The starting design was a 72-residue minibinder that laid two helices against acylphosphatase from Gemmatimonas. All structures and binding outcomes described here were computed, and none came from an assay.

Target sequence: MEQGTSRRFRVSGRVQGVGFRWFVKEEARRLELRGWVRNEPNGDVLLEASGGTEALEELQALVRMGPPGAQVTRLVREAPDTLGDVSLPFPFAVHR

Starting design: MTELERARARFERHLRGWLRNIREYARLLRLSKSQPQHRAKVAMMAEGLPKQKAFVHGLQNRVARLEAEAAQ

On the binder's first helix, L15, W18, L19 and I22 covered a nonpolar patch formed by target F23, L62, M65, P67 and P68. Farther along, binder R23 paired with target E27, while binder R30 and K33 paired with target E57. The second helix placed L49, K53, V56 and H57 over target M65 and the loop following it. This design served as the first lead.

## Variant 1: positions 23 and 57

In our computational screen, R23->L with H57->I was predicted to weaken binding greatly. Leucine could not keep binder R23's salt bridge to target E27, and isoleucine replaced a ring that had rested on target P68 and G69. No reliable pose emerged, so the new contacts were unknown. The current lead stood.

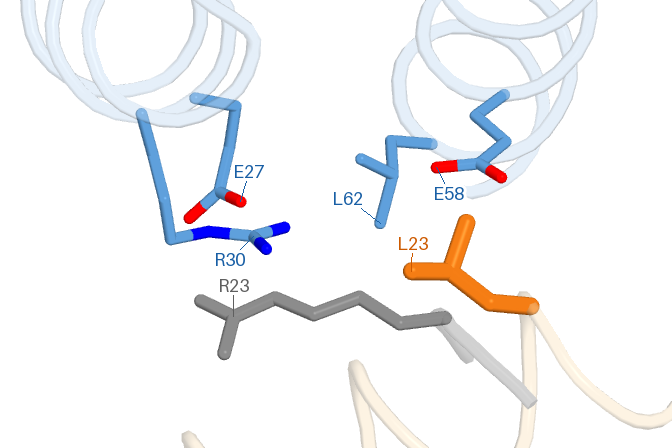
R23->L is shown near target E27, R30, E58 and L62, with the old side chain gray, the new one orange and target residues blue. Each close-up shows one of several predicted models, with close polar atoms joined by dashes; some don't hold up in repeat predictions, and the text doesn't count them.

## Variant 2: positions 22 and 53

The I22->Q and K53->W edits severely compromised predicted affinity and were dropped. Binder I22 had touched target L62 and M65, and binder K53 had hydrogen-bonded to the backbone of target M65 and A70. The variant could not be placed with confidence, but a polar amide on a nonpolar patch or a bulky indole against the loop might have been responsible.

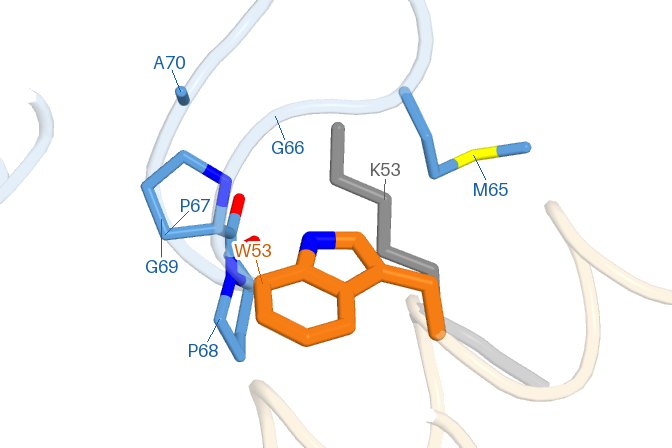
K53->W is overlaid on the earlier design's pose, beside target M65 through A70.

## Variant 3: positions 18 and 60

Once W18->R and Q60->M were introduced, the design became a far weaker binder in the predictions, and neither edit was kept. Binder W18 had covered target M65, P67 and P68, whereas binder Q60 only grazed the loop. Putting a charge on that nonpolar surface seemed the likelier cause, though there was no dependable pose to check.

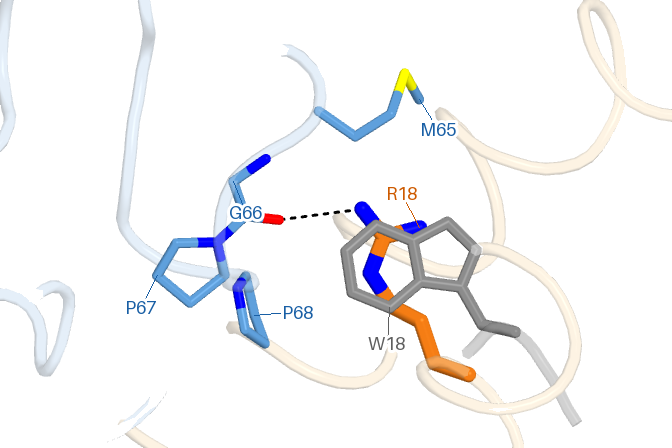
W18->R is shown with target M65, G66, P67 and P68.

## Variant 4: positions 19 and 53

L19->F with K53->L left the design a weaker predicted binder, so the current lead stayed. Binder F19 touched target F23 much as leucine had. Binder L53 kept target P68 but lost both backbone hydrogen bonds and the packing on target M65. Those losses may have outweighed a new salt bridge from binder R30 to target E58, although the edits were not separated.

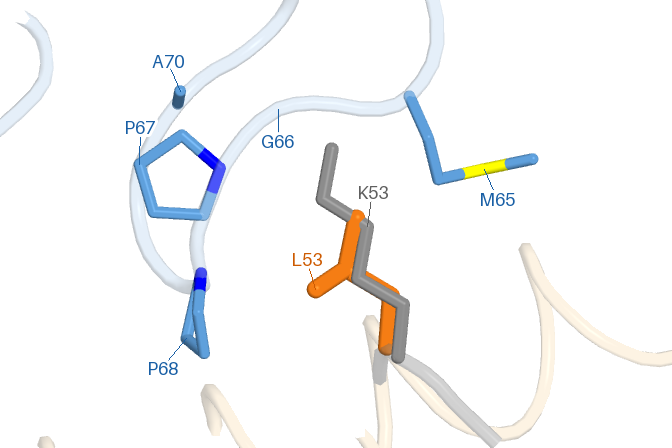
K53->L is shown with target M65 through P68 and A70.

## Variant 5: positions 23 and 60

R23->Y with Q60->P was predicted to weaken binding sharply, and the pair was discarded. Binder Y23 hydrogen-bonded to target E27 and R30, but the salt bridge was gone. Binder P60 made no lasting contact and, lacking a backbone NH, may have disturbed the second helix. Either change could have explained the loss.

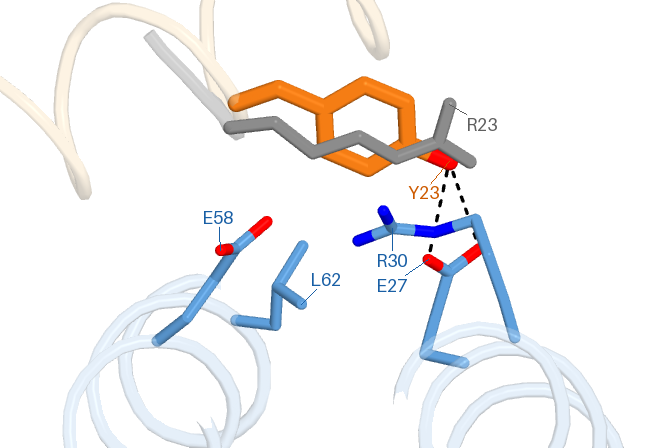
R23->Y is shown among target E27, R30, E58 and L62.

## Variant 6: positions 19 and 22

The L19->F and I22->P edits largely spared predicted affinity but did not displace the current lead. Binder F19 reached target W22 as well as F23, while binder P22 kept target M65 and lost L62. Proline usually strains a helix, so added packing, including binder A26 on target L62, may have offset a cost.

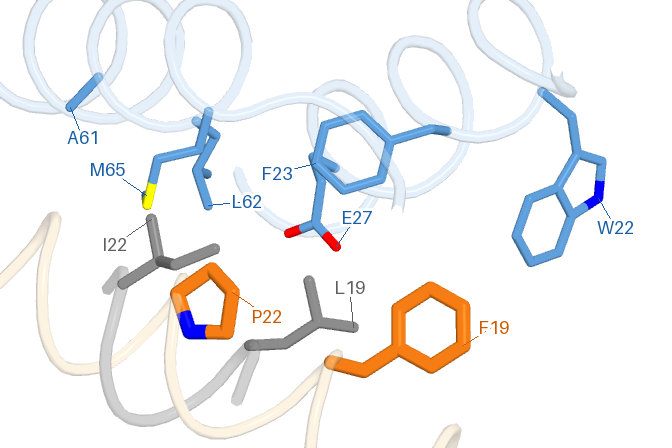
L19->F and I22->P are shown near target W22, F23, L62 and M65.

## Variant 7: positions 15 and 30

Once L15->N and R30->M were introduced, the design was modelled as a tighter binder and became the current lead. Binder N15 only brushed target P68, where leucine had packed. Binder M30 still lay against target E54 and E57 but formed no salt bridge. These local losses did not explain the gain, which may have come from new contacts of binder I22 with target F23 and binder A26 with target L62.

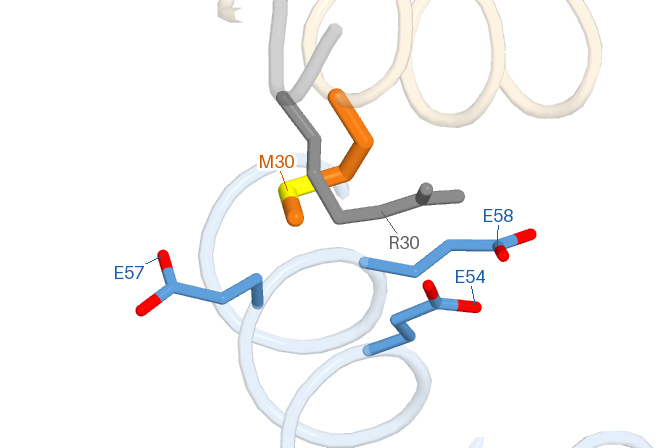
R30->M is shown beside target E54, E57 and E58.

## Variant 8: positions 29 and 53

L29->Y with K53->H left the design a much weaker predicted binder, and both edits were set aside. Binder Y29 found no stable partner, where leucine had grazed target A61. Binder H53 hydrogen-bonded to the backbone of target G66 and P67 instead of M65 and A70. The two contacts just gained disappeared, as did that of binder L49 with target M65, suggesting a less favorable seating.

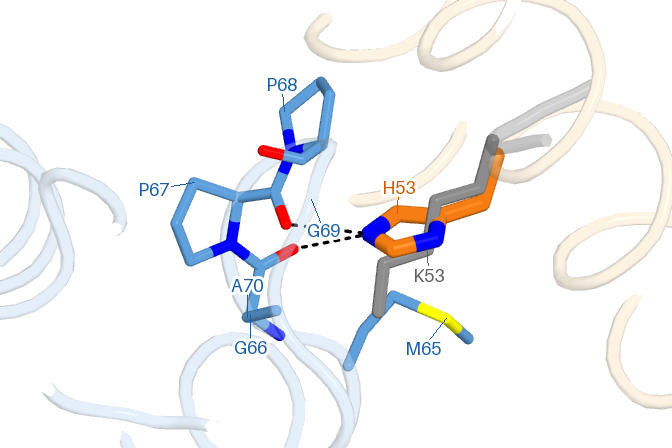
K53->H is shown along target M65 through A70.

## Variant 9: positions 30 and 35

In the screen, M30->R with Q35->E was predicted to strengthen binding, and this variant became the current lead. The restored binder R30 formed salt bridges with target E54 and E58, which methionine could not do and which plausibly suited this acidic patch. Binder position 35, in a loop, had no persistent contact before or after, but a contribution from it could not be excluded.

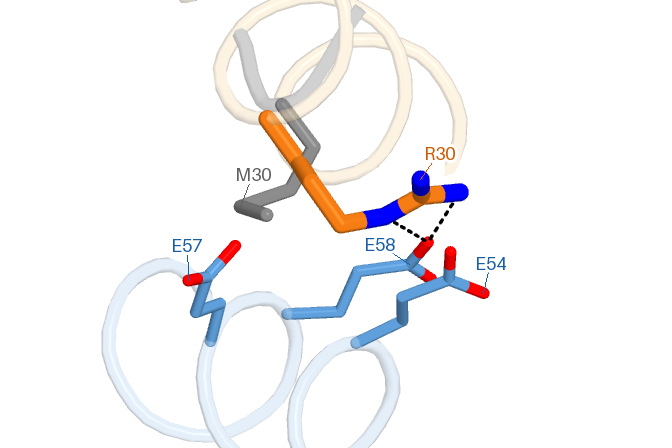
M30->R is shown beside target E54, E57 and E58.

## Variant 10: positions 26 and 27

The A26->H and R27->N edits badly compromised computed affinity and were not kept. Binder A26 had fitted against target E58 and L62, whereas the larger histidine met target E57, E58 and A61. Binder N27 lost arginine's faint contact with target E58, and binder R30 lost its bridge to target E54. Crowding, or less positive charge near the glutamates, may have been the cause.

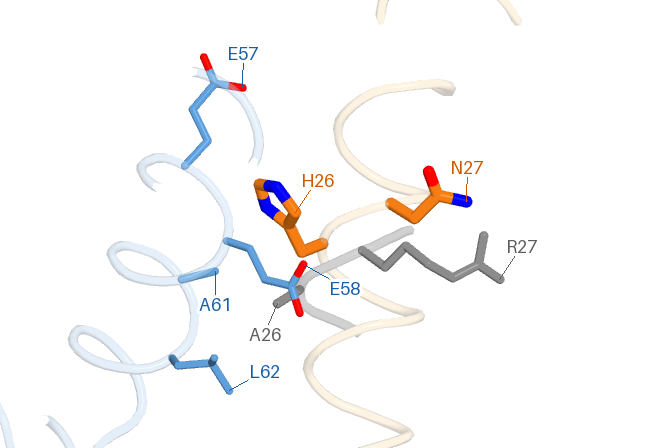
A26->H and R27->N are shown with target E57, E58, A61 and L62.

## Variant 11: positions 19 and 23

Once L19->M and R23->V were introduced, the design was expected to bind far more weakly, and the current lead held. Binder M19 extended from target F23 to E27 and L62. Binder V23 touched target E58 and L62 but gave up the salt bridge to E27, and binder R30 again lost its bridge to target E54. The new packing apparently could not make up for the lost contacts.

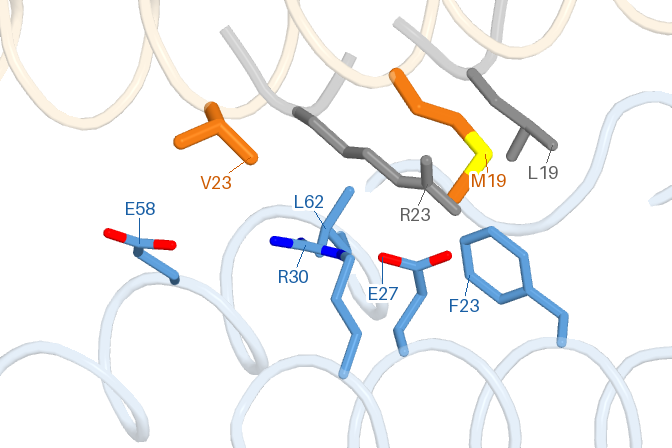
R23->V and L19->M are shown with target F23, E27, R30, E58 and L62.

## Variant 12: positions 27 and 53

R27->A with K53->S left the design about as good a predicted binder, and the current lead was retained. Binder position 27 remained marginal to target E58. Binder S53 only skimmed the target loop, without lysine's backbone hydrogen bonds. Those bonds therefore seemed dispensable here, and any harm from the earlier edits at 53 may have reflected side-chain bulk or shape.

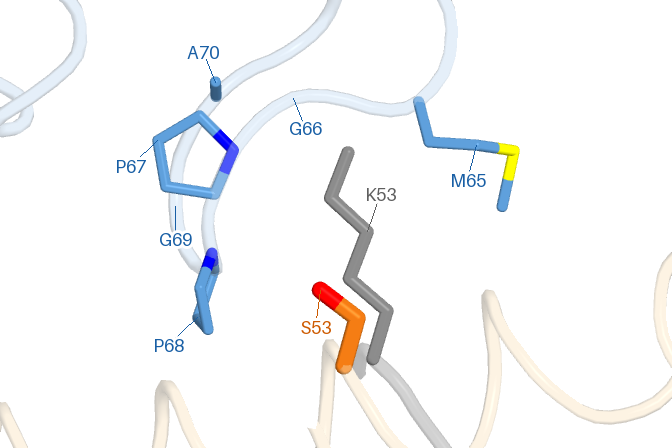
K53->S is shown along target M65 through A70.

## Variant 13: positions 19 and 25

L19->I with Y25->Q was predicted to leave binding roughly unchanged and was not carried forward. Binder I19 added target E27 and L62 to its contact with F23, while binder Q25 lost tyrosine's packing on target M65. Binder R23 switched its salt bridge from target E27 to E58. The gains and losses may have cancelled.

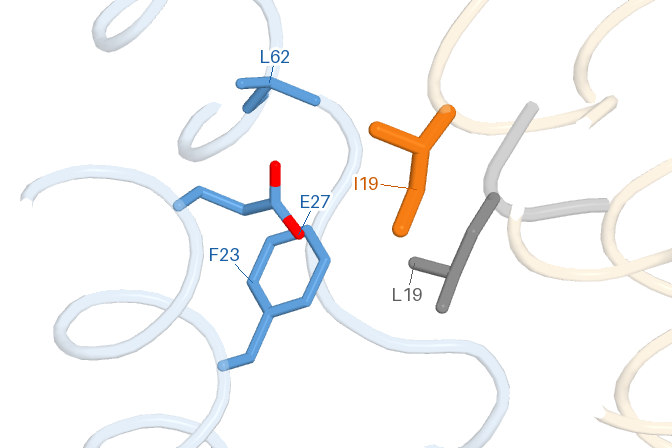
L19->I is shown with target F23, E27 and L62.

## Variant 14: positions 14 and 18

The H14->E and W18->Y edits boosted predicted affinity, and both passed into the current lead. Tryptophan had lain on target M65 and P68. Binder Y18 instead packed against target P67 and P68 and hydrogen-bonded to the backbone of G66, while binder K33 regained a salt bridge to target E57. An aromatic ring with a hydroxyl plausibly suited these prolines and their neighboring backbone. Binder position 14 stayed out of regular contact, though an indirect effect remained possible.

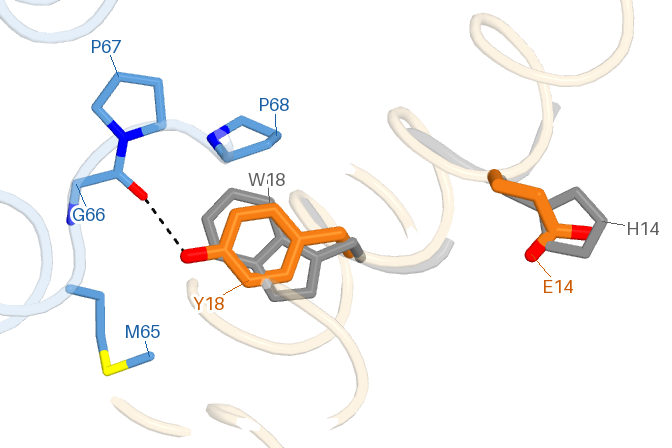
W18->Y and H14->E are shown with target M65 through P68.

## Variant 15: positions 30 and 56

Once R30->K and V56->L were introduced, the design became a far weaker predicted binder, and both were rejected. Binder K30 kept the salt bridges to target E54 and E58, losing only the packing on E57. Binder L56 touched target P68 as valine had. The contacts did not explain so large a drop.

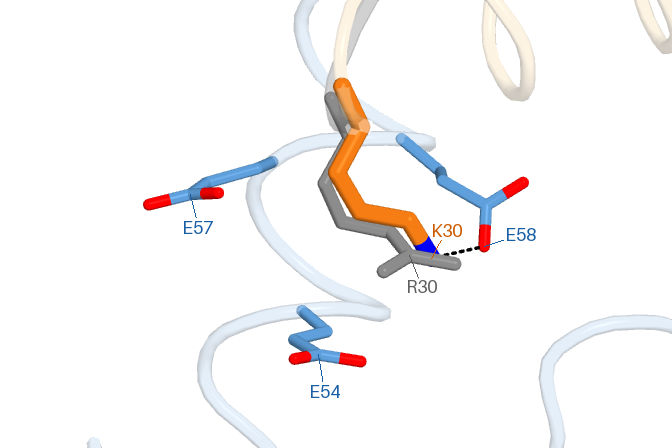
R30->K is shown beside target E54, E57 and E58.

## Variant 16: positions 23 and 49

R23->E with L49->H left the design a much weaker binder by prediction, so the current lead remained. Binder E23 gained a salt bridge to target R30 but brought its negative charge close to target E27. Binder H49 still touched target M65, now with a more polar side chain. Repulsion, poorer nonpolar packing or both could have been responsible.

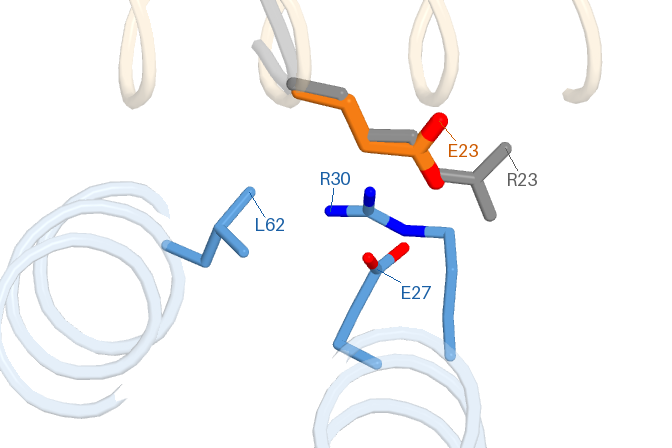
R23->E is shown with target E27, R30 and L62.

## The final design and the target's preferences

The best design was variant 14, predicted to bind far better than the start, with a confidently modelled interface. It carried H14->E, L15->N, W18->Y and Q35->E, with binder position 30 back at arginine.

Final design: MTELERARARFERENRGYLRNIREYARLLRLSKSEPQHRAKVAMMAEGLPKQKAFVHGLQNRVARLEAEAAQ

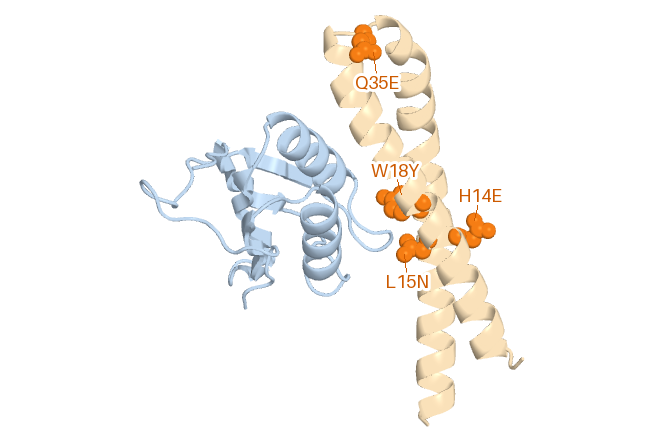
The whole final complex is shown with the target pale blue, the binder pale orange and side chains that differ from the start as orange spheres.

Because edits came in pairs, the preferences at single positions remained inferences. Over the target's nonpolar patch and loop, the predictions favored an aromatic residue at binder position 18, particularly tyrosine, supported by nonpolar side chains at 19, 22, 49 and 56. Position 19 appeared fairly tolerant. Binder position 53 accepted lysine or small serine, and position 26 fared best as alanine.

Against the target's glutamates, the predictions favored arginine at binder position 23 near target E27, and binder R30 and K33 facing target E54, E57 and E58. Methionine at binder position 30 also appeared in an improved design, so charge there seemed useful without being essential.

The predictions disfavored every variant that replaced binder R23. They also went against variants with arginine at 18, polar residues at 22 or 49, histidine at 26, or tryptophan, leucine or histidine at 53. Even the conservative pairing of R30->K with V56->L was predicted to be costly.